A nanobody against an MmcQ/YjbR family protein

The surface this nanobody covered was mostly helical, with arginines and acidic residues set among small hydrophobic patches and flanked by loops. It belonged to an MmcQ/YjbR family DNA-binding protein from Microbacteriaceae. Nothing here was measured: both the structures and the effects on binding came from computer prediction.

Target sequence: MEHPLLFEPGDELVARVRARSLHLPEAVEILTHGRPAFKAGEKGRVFALVGAMMDRSDSVVFKPDPAEDPALRQDARVFIPKYWGASGWLGIDIDRAWPDDADQWTEIGELIETSYRQVALRRQLAVLDAVM

Starting nanobody: QVQLVESGGGLVQSGDSLRLSCTASGRTLGLFNMGWYRQAPGKRRELVADILRERYILYADSVKGRFTISRDNTKDTVYLQMNSLKPEDTAVYYCNAIIGLFTYDYWGKGTQVTVSS

Modelled complex:
Amino acid sequence: MEHPLLFEPGDELVARVRARSLHLPEAVEILTHGRPAFKAGEKGRVFALVGAMMDRSDSVVFKPDPAEDPALRQDARVFIPKYWGASGWLGIDIDRAWPDDADQWTEIGELIETSYRQVALRRQLAVLDAVM
Amino acid sequence: QVQLVESGGGLVQSGDSLRLSCTASGRTLGLFNMGWYRQAPGKRRELVADILRERYILYADSVKGRFTISRDNTKDTVYLQMNSLKPEDTAVYYCNAIIGLFTYDYWGKGTQVTVSS
């Protein structure tokens, strides 16, 4: 299946999201409508996407922990993505002007892991918890 | 904390090879990802090569077939073998590591690679 890429292959933002996604148990990368998405296994569910829409490329789409969802919706960087929002997913903007902001990337990594935990199988979670 | 020290940069001619190395020191337990980025003047920093935990080796398209990344986990060191260098490879090359499960990036100060025609 071929779709034109909607990101630069060497893009730092994509690379850093990928790094935080692919270390999770059985995680694999796919392309969906020209953008990277990450699944919890070849037959698993998506837990993160880079970019929400054509005009919101600098973002990560993730499934929030229900306990954190109200606080996340209060955050000015957080938005409801068109397609995934109907299923309770959120997006968060990444500030490309400050690529080395450690708090931003720490937070993105935590959101990606939390999203993974919402979709992963119990055996995958057991592997993740044993590494931690 | 962790310090990353790059070495191996320099001035070379087109077609030459260089080998960069980057050693992590300090509290290095839990290193999961190490890799190389580069930034040319007036351009955004871009990925060159990553080793994601030992499962995935990724290269930017512009360096595939010419650059090889490798890792010595016993020394917490990553290497970038750069063959068939082109003037377009001129940049400051930065080592990157992610320590712990997903939260902390560490960056080296960078090493200059200059490829003259």
């Amino acid at each position: 299946m071929e779709h034109p890429l909607l990101f630069e292959p060497g893009d730092e933002l994509v690379a850093r999201v990928r790094a935080r996604s692919l270390h999770l148990p059985e995680a694999v990368e796919i392309l969906t409508h020209g953008r990277p998405a990450f699944k919890a296994g070849e037959k698993g569910r998506v837990f993160a996407l880079v970019g929400a829409m054509m005009d919101r490329s600098d973002s990560v789409v993730f499934k929030p922990d229900p306990a954190e969802d109200p606080a996340l919706r209060q955050d000015a960087r957080v938005f409801i993505p068109k397609y995934w929002g109907a299923s309770g997913w959120l997006g968060i903007d990444i500030d490309r002007a400050w690529p080395d902001d450690a708090d931003q990337w720490t937070e993105i990594g935590e959101l990606i892991e939390t999203s993974y935990r919402q979709v992963a199988l119990r055996r995958q979670l057991a592997v993740l918890d044993a590494v931690m | 904390q962790v310090q990353l020290v790059e070495s191996g940069g320099g001035l070379v001619q087109s077609g030459d090879s260089l080998r960069l190395s980057c050693t992590a020191s300090g509290r290095t337990l839990g290193l999961f990802n190490m890799g190389w980025y580069r930034q040319a003047p007036g351009k955004r920093r871009e990925l060159v090569a990553d080793i994601l935990r030992e499962r995935y080796i990724l290269y930017a398209d512009s360096v595939k077939g010419r650059f090889t990344i490798s890792r010595d986990n016993t020394k917490d060191t990553v290497y970038l073998q750069m063959n068939s260098l082109k003037p377009e490879d001129t940049a400051v090359y930065y080592c990157n590591a992610i320590i712990g499960l997903f939260t902390y990036d560490y960056w080296g100060k960078g090493t200059q690679v200059t490829v003259s025609s």

Residues are numbered sequentially along each chain, not by an antibody scheme. At the start, the nanobody's framework residue Arg45 formed salt bridges with target Glu12 and Asp100, while Asp105, in the binding loop CDR3, paired with target Arg16 and Arg20. Each variant was built on the best design so far, called the reference, and compared with it. All mutations were in the nanobody.

The first variant had proline in place of Asn33 in CDR1 and valine in place of Ile98 in CDR3. Both original residues grazed target Ala19, and Ile98 also brushed Arg20. When these mutations were introduced, predicted binding weakened. Val98 rested against Arg20, and nanobody Arg53 gained hydrogen bonds to the target backbone while Tyr56 lost one. Proline, which lacks a backbone NH, may have strained the base of CDR1.

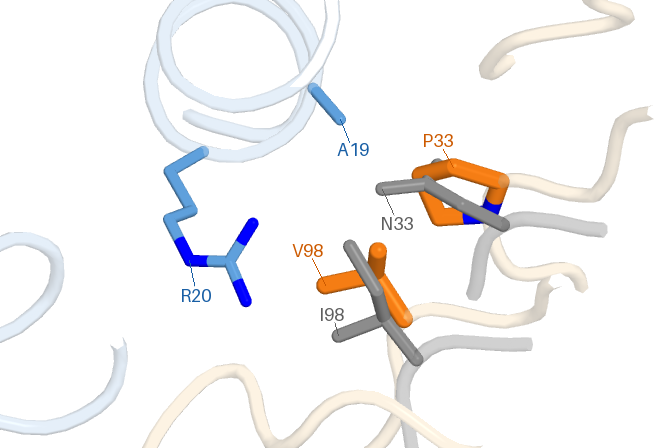
Proline at 33 and valine at 98 near target Ala19 and Arg20, with old side chains gray, new ones orange and target residues blue. In every panel, a dashed line is a polar contact in that particular model; a bond that most other predictions lack is treated as absent in the text.

Next came serine in place of Leu101 and threonine in place of Phe102, both in CDR3. The leucine had lain against target Met132, and the phenylalanine had skimmed Trp105 and Glu113. This variant's predicted affinity decreased sharply. Ser101 hydrogen-bonded to target Glu113 and Thr102 just reached Thr106, probably a poor trade for two large side chains.

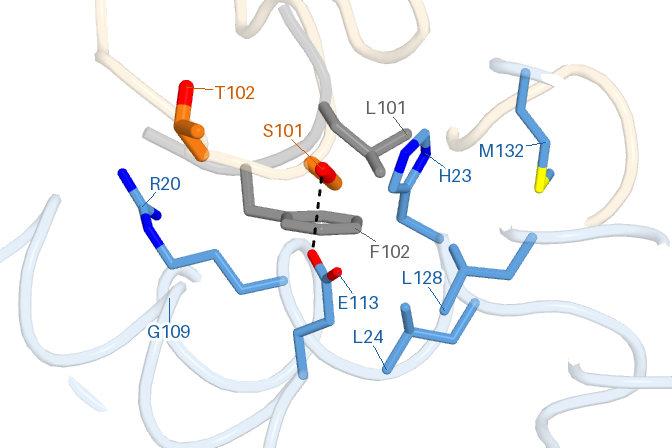
Serine at 101 and threonine at 102, with target residues including Glu113 and Met132.

Another variant combined glutamate in place of Asp50, a CDR2 residue at the edge of target Ala15, with methionine in place of Leu101, the neighbor of target Met132. As a result, much of the predicted affinity was lost. The complex could not be modelled reliably, so no contacts explained why such conservative changes cost so much.

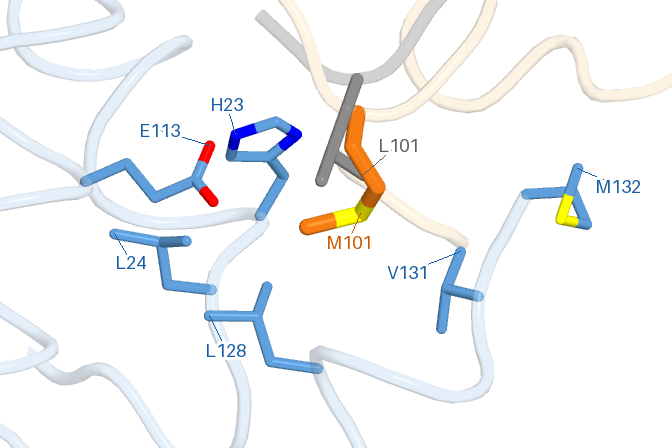
Methionine at 101, with target residues including Glu113, Val131 and Met132.

Tyrosine in place of Ile98, beside target Ala19 and Arg20, was then paired with proline in place of Leu101, beside Met132. With these in the reference, computed binding was far weaker. No dependable binding arrangement emerged. A bulky ring might have crowded the helix, or proline might have distorted CDR3.

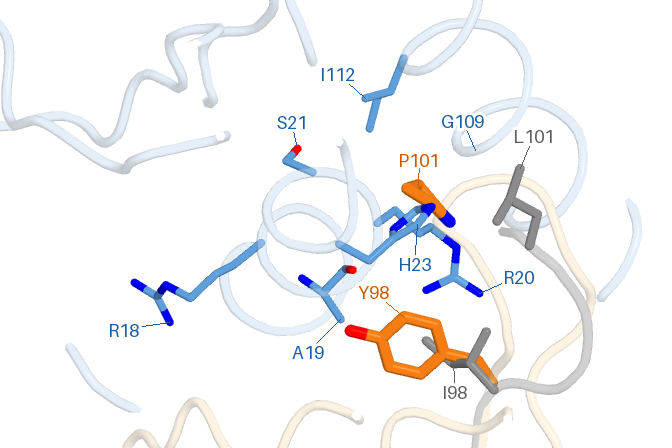
Tyrosine at 98 and proline at 101, overlaid on the reference pose near target Ala19, Arg20 and His23.

Tyrosine in place of Ile98 appeared again, now with glutamate in place of Phe102, which had lightly touched target Trp105 and Glu113. The variant's expected affinity dropped steeply. Its position on the target was also uncertain. The shared tyrosine was one suspect, and a negative charge near the target's Glu110 and Glu113 was another.

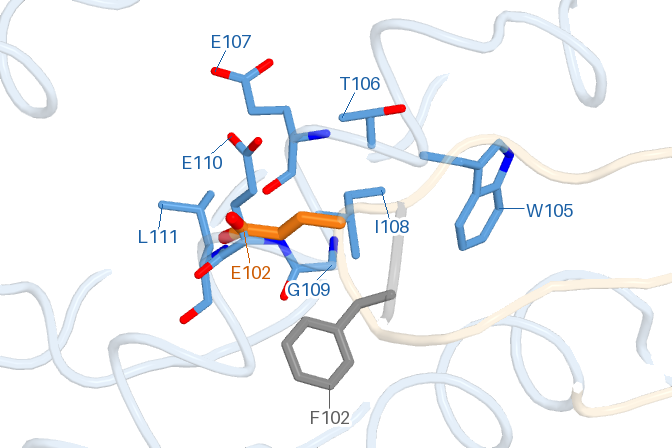
Glutamate at 102, overlaid on the reference pose near target Trp105, Thr106 and Glu110.

In CDR2, asparagine was tried in place of both Arg53 and Tyr56. The arginine had brushed target His23 and Val131, while the tyrosine had leaned on Leu22 and hydrogen-bonded to the backbone of Ala27. As a result of these mutations, predicted affinity was gained, and the variant became the reference. Neither asparagine kept a steady hold on the target, and nanobody Tyr37 left Ala15. However, Asn33 settled against target Ala19 and Ile98 against Arg20. Trimming two large side chains may have let the nanobody sit better on that helix.

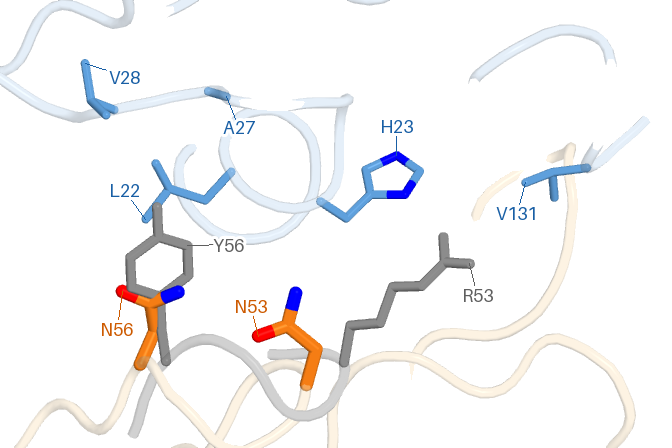
Asparagines at 53 and 56, with target Leu22, His23, Ala27 and Val131.

With both asparagines carried forward, CDR3 received glycine in place of Phe102 and asparagine in place of Asp105. Phe102 had been grazing target Thr106 and Glu110, and Asp105 had bridged Arg16 and Arg20. When this pair was introduced, modelled binding weakened greatly. No trustworthy complex was found. Neutral asparagine could not have kept the salt bridges, and glycine may also have loosened the loop.

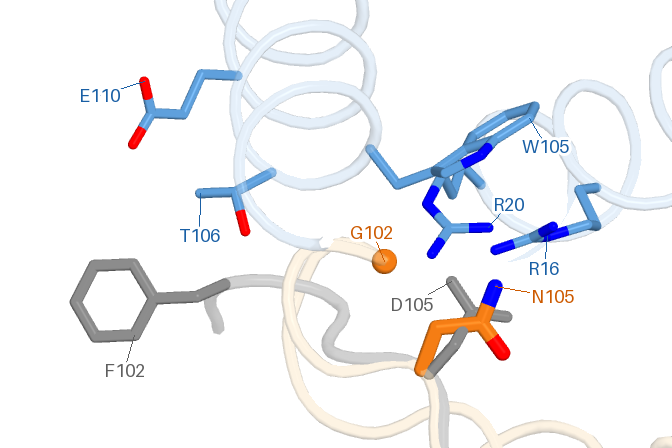
Glycine at 102 and asparagine at 105, overlaid on the reference pose near target Arg16, Arg20 and Thr106.

The next variant carried asparagine in place of Phe32 in CDR1 and tyrosine in place of Leu58 in CDR2. These had rested on target His23 and Arg18, respectively. Its predicted affinity decreased. Tyr58 kept Arg18 and added packing and a hydrogen bond at Pro9, but Asn32 hardly reached His23. Nanobody Leu52 slipped off target Leu22, and Ile98 and Thr103 loosened their hold on Arg20. Those losses along the helix apparently outweighed the new loop contact.

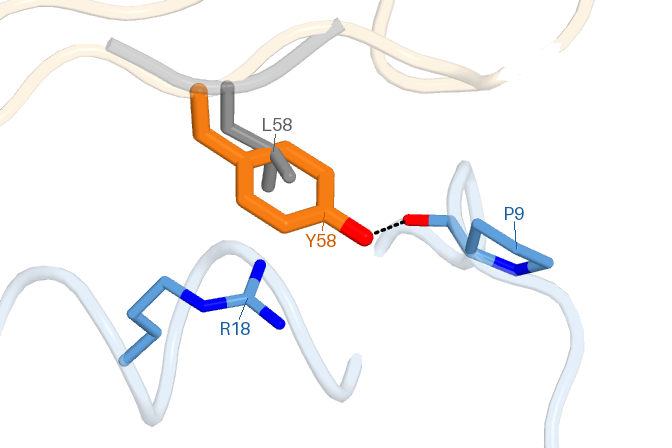
Tyrosine at 58, with target Pro9 and Arg18.

Valine in place of Asn33, which sat against target Ala19, came with methionine in place of Tyr59, a CDR2 residue just touching Pro9. The result was a large loss of computed affinity. Val33 still met Ala19, but Met59 made no lasting contact, and nanobody Thr103 lost packing and a hydrogen bond at target Arg20. That may have contributed, though the contacts did not fully explain the size of the drop.

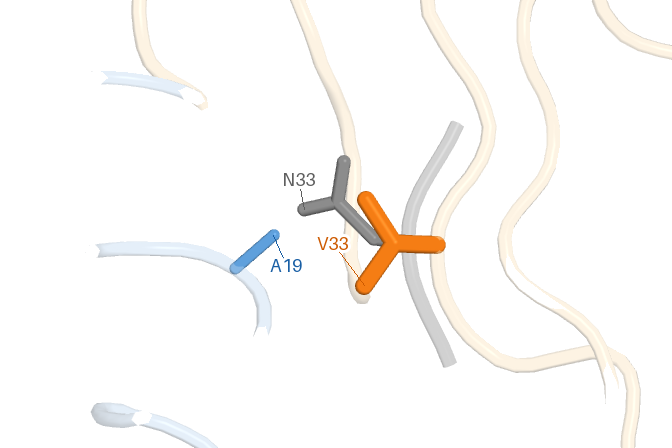
Valine at 33, with target Ala19.

Phenylalanine in place of Leu52 in CDR2 was then combined with isoleucine in place of Thr103 in CDR3. The leucine had covered target Leu22 and His23. The threonine had lain against Arg20, hydrogen-bonding through both backbone and side chain. When these entered the reference, predicted binding weakened. Ile103, lacking a hydroxyl, kept the packing and backbone bond only. Phe52 shifted to target Ala19 and Leu22, and Asn33 and Ile98 lost their packing on the helix, despite added framework contacts. The larger ring may have displaced them.

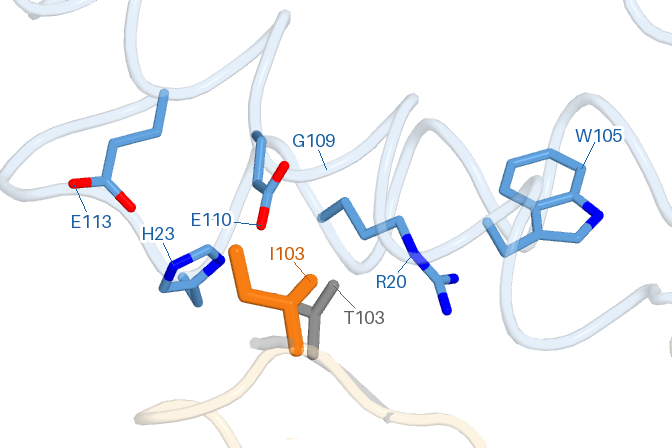
Isoleucine at 103, with target residues including Arg20, His23 and Trp105.

Phenylalanine in place of Leu52, over target Leu22 and His23, was also tested with valine in place of Phe102, at the fringe of Thr106 and Glu110. This variant's modelled affinity fell. Val102 nestled against target Thr106, but Phe52 again moved to Ala19 and Leu22, and Asn33 and Ile98 again lost their packing, consistent with crowding by the ring.

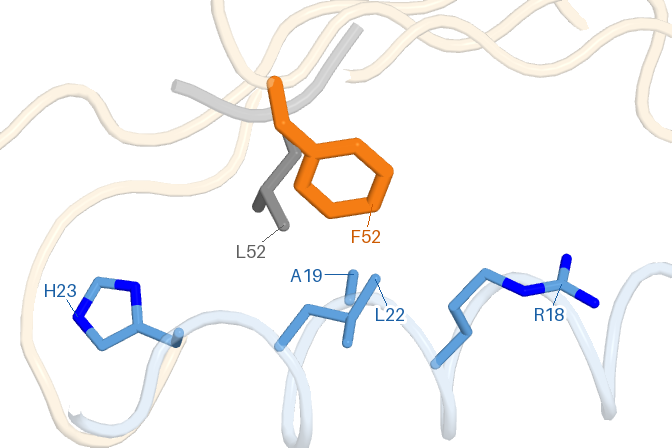
Phenylalanine at 52, with target Arg18, Ala19, Leu22 and His23.

At the same two sites, phenylalanine in place of Leu52 was joined by tyrosine in place of Phe102. As a result, predicted affinity was lost. Tyr102 only skimmed target Thr106, and nanobody Thr103 lost a hydrogen bond to Arg20. Whatever its partner mutation, Phe52 had taken over target Ala19 from Asn33, which suggested that leucine fitted this spot better.

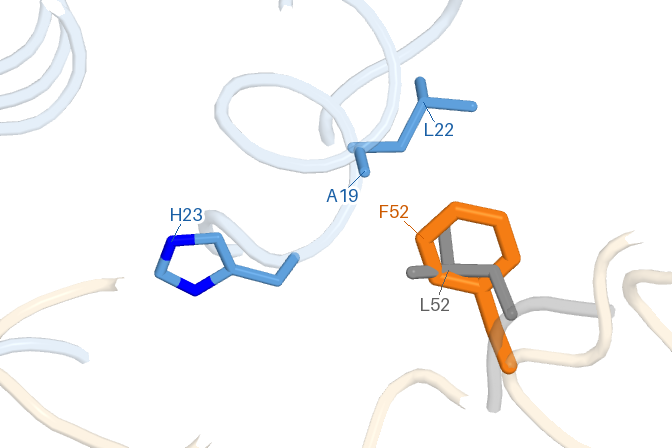
Phenylalanine at 52, with target Ala19, Leu22 and His23.

CDR3 then received lysine in place of both Leu101 and Tyr104. The leucine had lain on target Met132, and the tyrosine had brushed Arg20 and Thr106. When the lysines were introduced, predicted binding improved, and this variant became the reference. Lys101 only grazed target Glu113 and Met132, and Lys104 remained marginal. In the framework, Tyr37 regained target Ala15, and Trp107 settled on Arg16 and Asp100. Positive charge may have suited the nearby target glutamates, although no new salt bridge appeared and neither lysine could be credited alone.

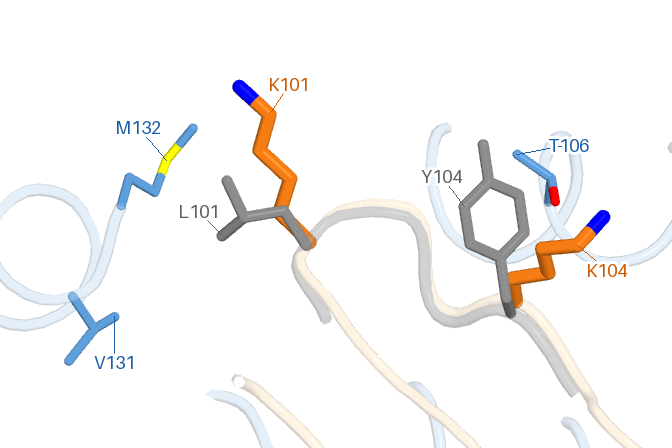
Lysines at 101 and 104, with target Thr106, Val131 and Met132.

On that background came serine in place of Phe32, the partner of target His23, and aspartate in place of Thr103, which held Arg20. The variant's expected affinity decreased. Asp103 gave up the side-chain hydrogen bond to Arg20 and made one to His23, which Ser32 scarcely touched. Nanobody Phe102 gained target Glu110, but Ile98 lost its packing on Arg20. As with asparagine at 32, removing the ring probably left His23 poorly covered.

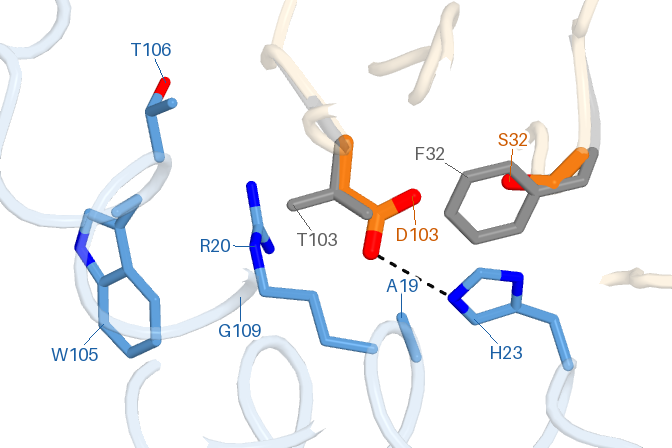
Serine at 32 and aspartate at 103, with target residues including Ala19, Arg20 and His23.

Aspartate in place of Thr103, at target Arg20, was also paired with serine in place of Leu29, a CDR1 residue with no stable target contact. Predicted affinity was lost as a result. Ser29 stayed clear of the target, Phe102 again met Glu110, and Asp103 retained only its backbone bond to Arg20. The acid formed no salt bridge, so threonine's shape and hydroxyl seemed to matter more than charge, though an indirect effect of Ser29 remained possible.

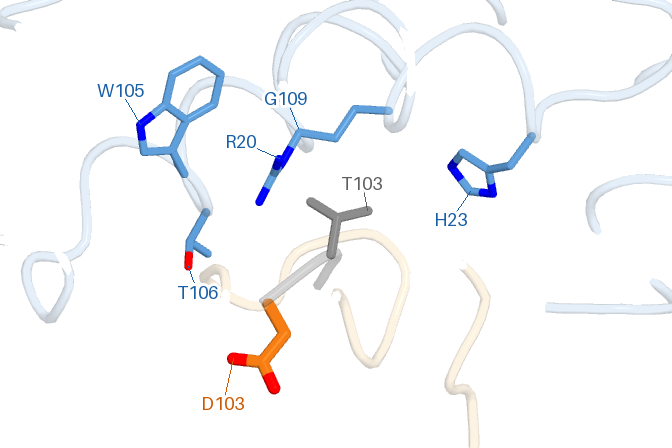
Aspartate at 103, with target residues including Arg20, His23 and Trp105.

The best design overall carried asparagines at 53 and 56 and lysines at 101 and 104. It had a confidently modelled interface and was predicted to bind far better than the starting nanobody.

Final nanobody: QVQLVESGGGLVQSGDSLRLSCTASGRTLGLFNMGWYRQAPGKRRELVADILNERNILYADSVKGRFTISRDNTKDTVYLQMNSLKPEDTAVYYCNAIIGKFTKDYWGKGTQVTVSS

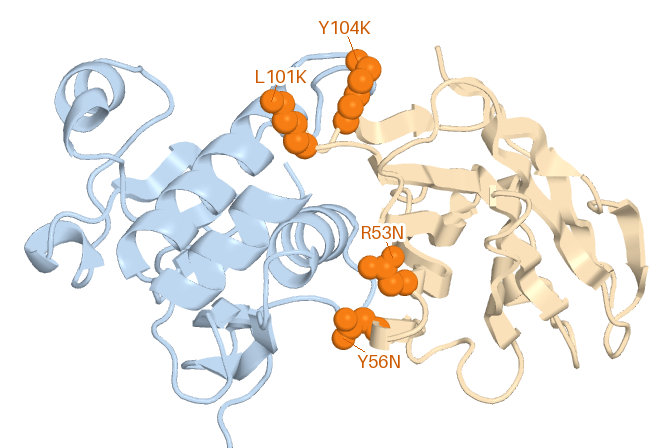
The final complex, with the target pale blue, the nanobody pale orange and the mutated side chains as orange spheres.

Because mutations came in pairs, the lessons for single positions remained inferences. The predictions favored a close fit along the target helix from Glu12 to His23. Target Arg20 was central, met by an acid at nanobody position 105, threonine's hydroxyl and backbone at 103, and isoleucine at 98. Further along, the favored design had an aromatic ring at 32 for His23, leucine at 52 for Leu22 and His23, and leucine at 58 for Arg18. Its framework, never mutated, supplied Arg45 for target Glu12 and Asp100, Leu47 for Gly10 and Ala15, Tyr37 for Glu12 and Ala15, and Trp107 for Arg16 and Asp100.

At the margins, the predictions favored small polar residues at nanobody positions 53 and 56, lysines together at 101 and 104, and keeping Asn33 and Phe102. They argued against extra bulk at 52 or 98, shrinking 32, replacing Thr103, neutralizing Asp105, and trading packing along the helix for a new hydrogen bond elsewhere.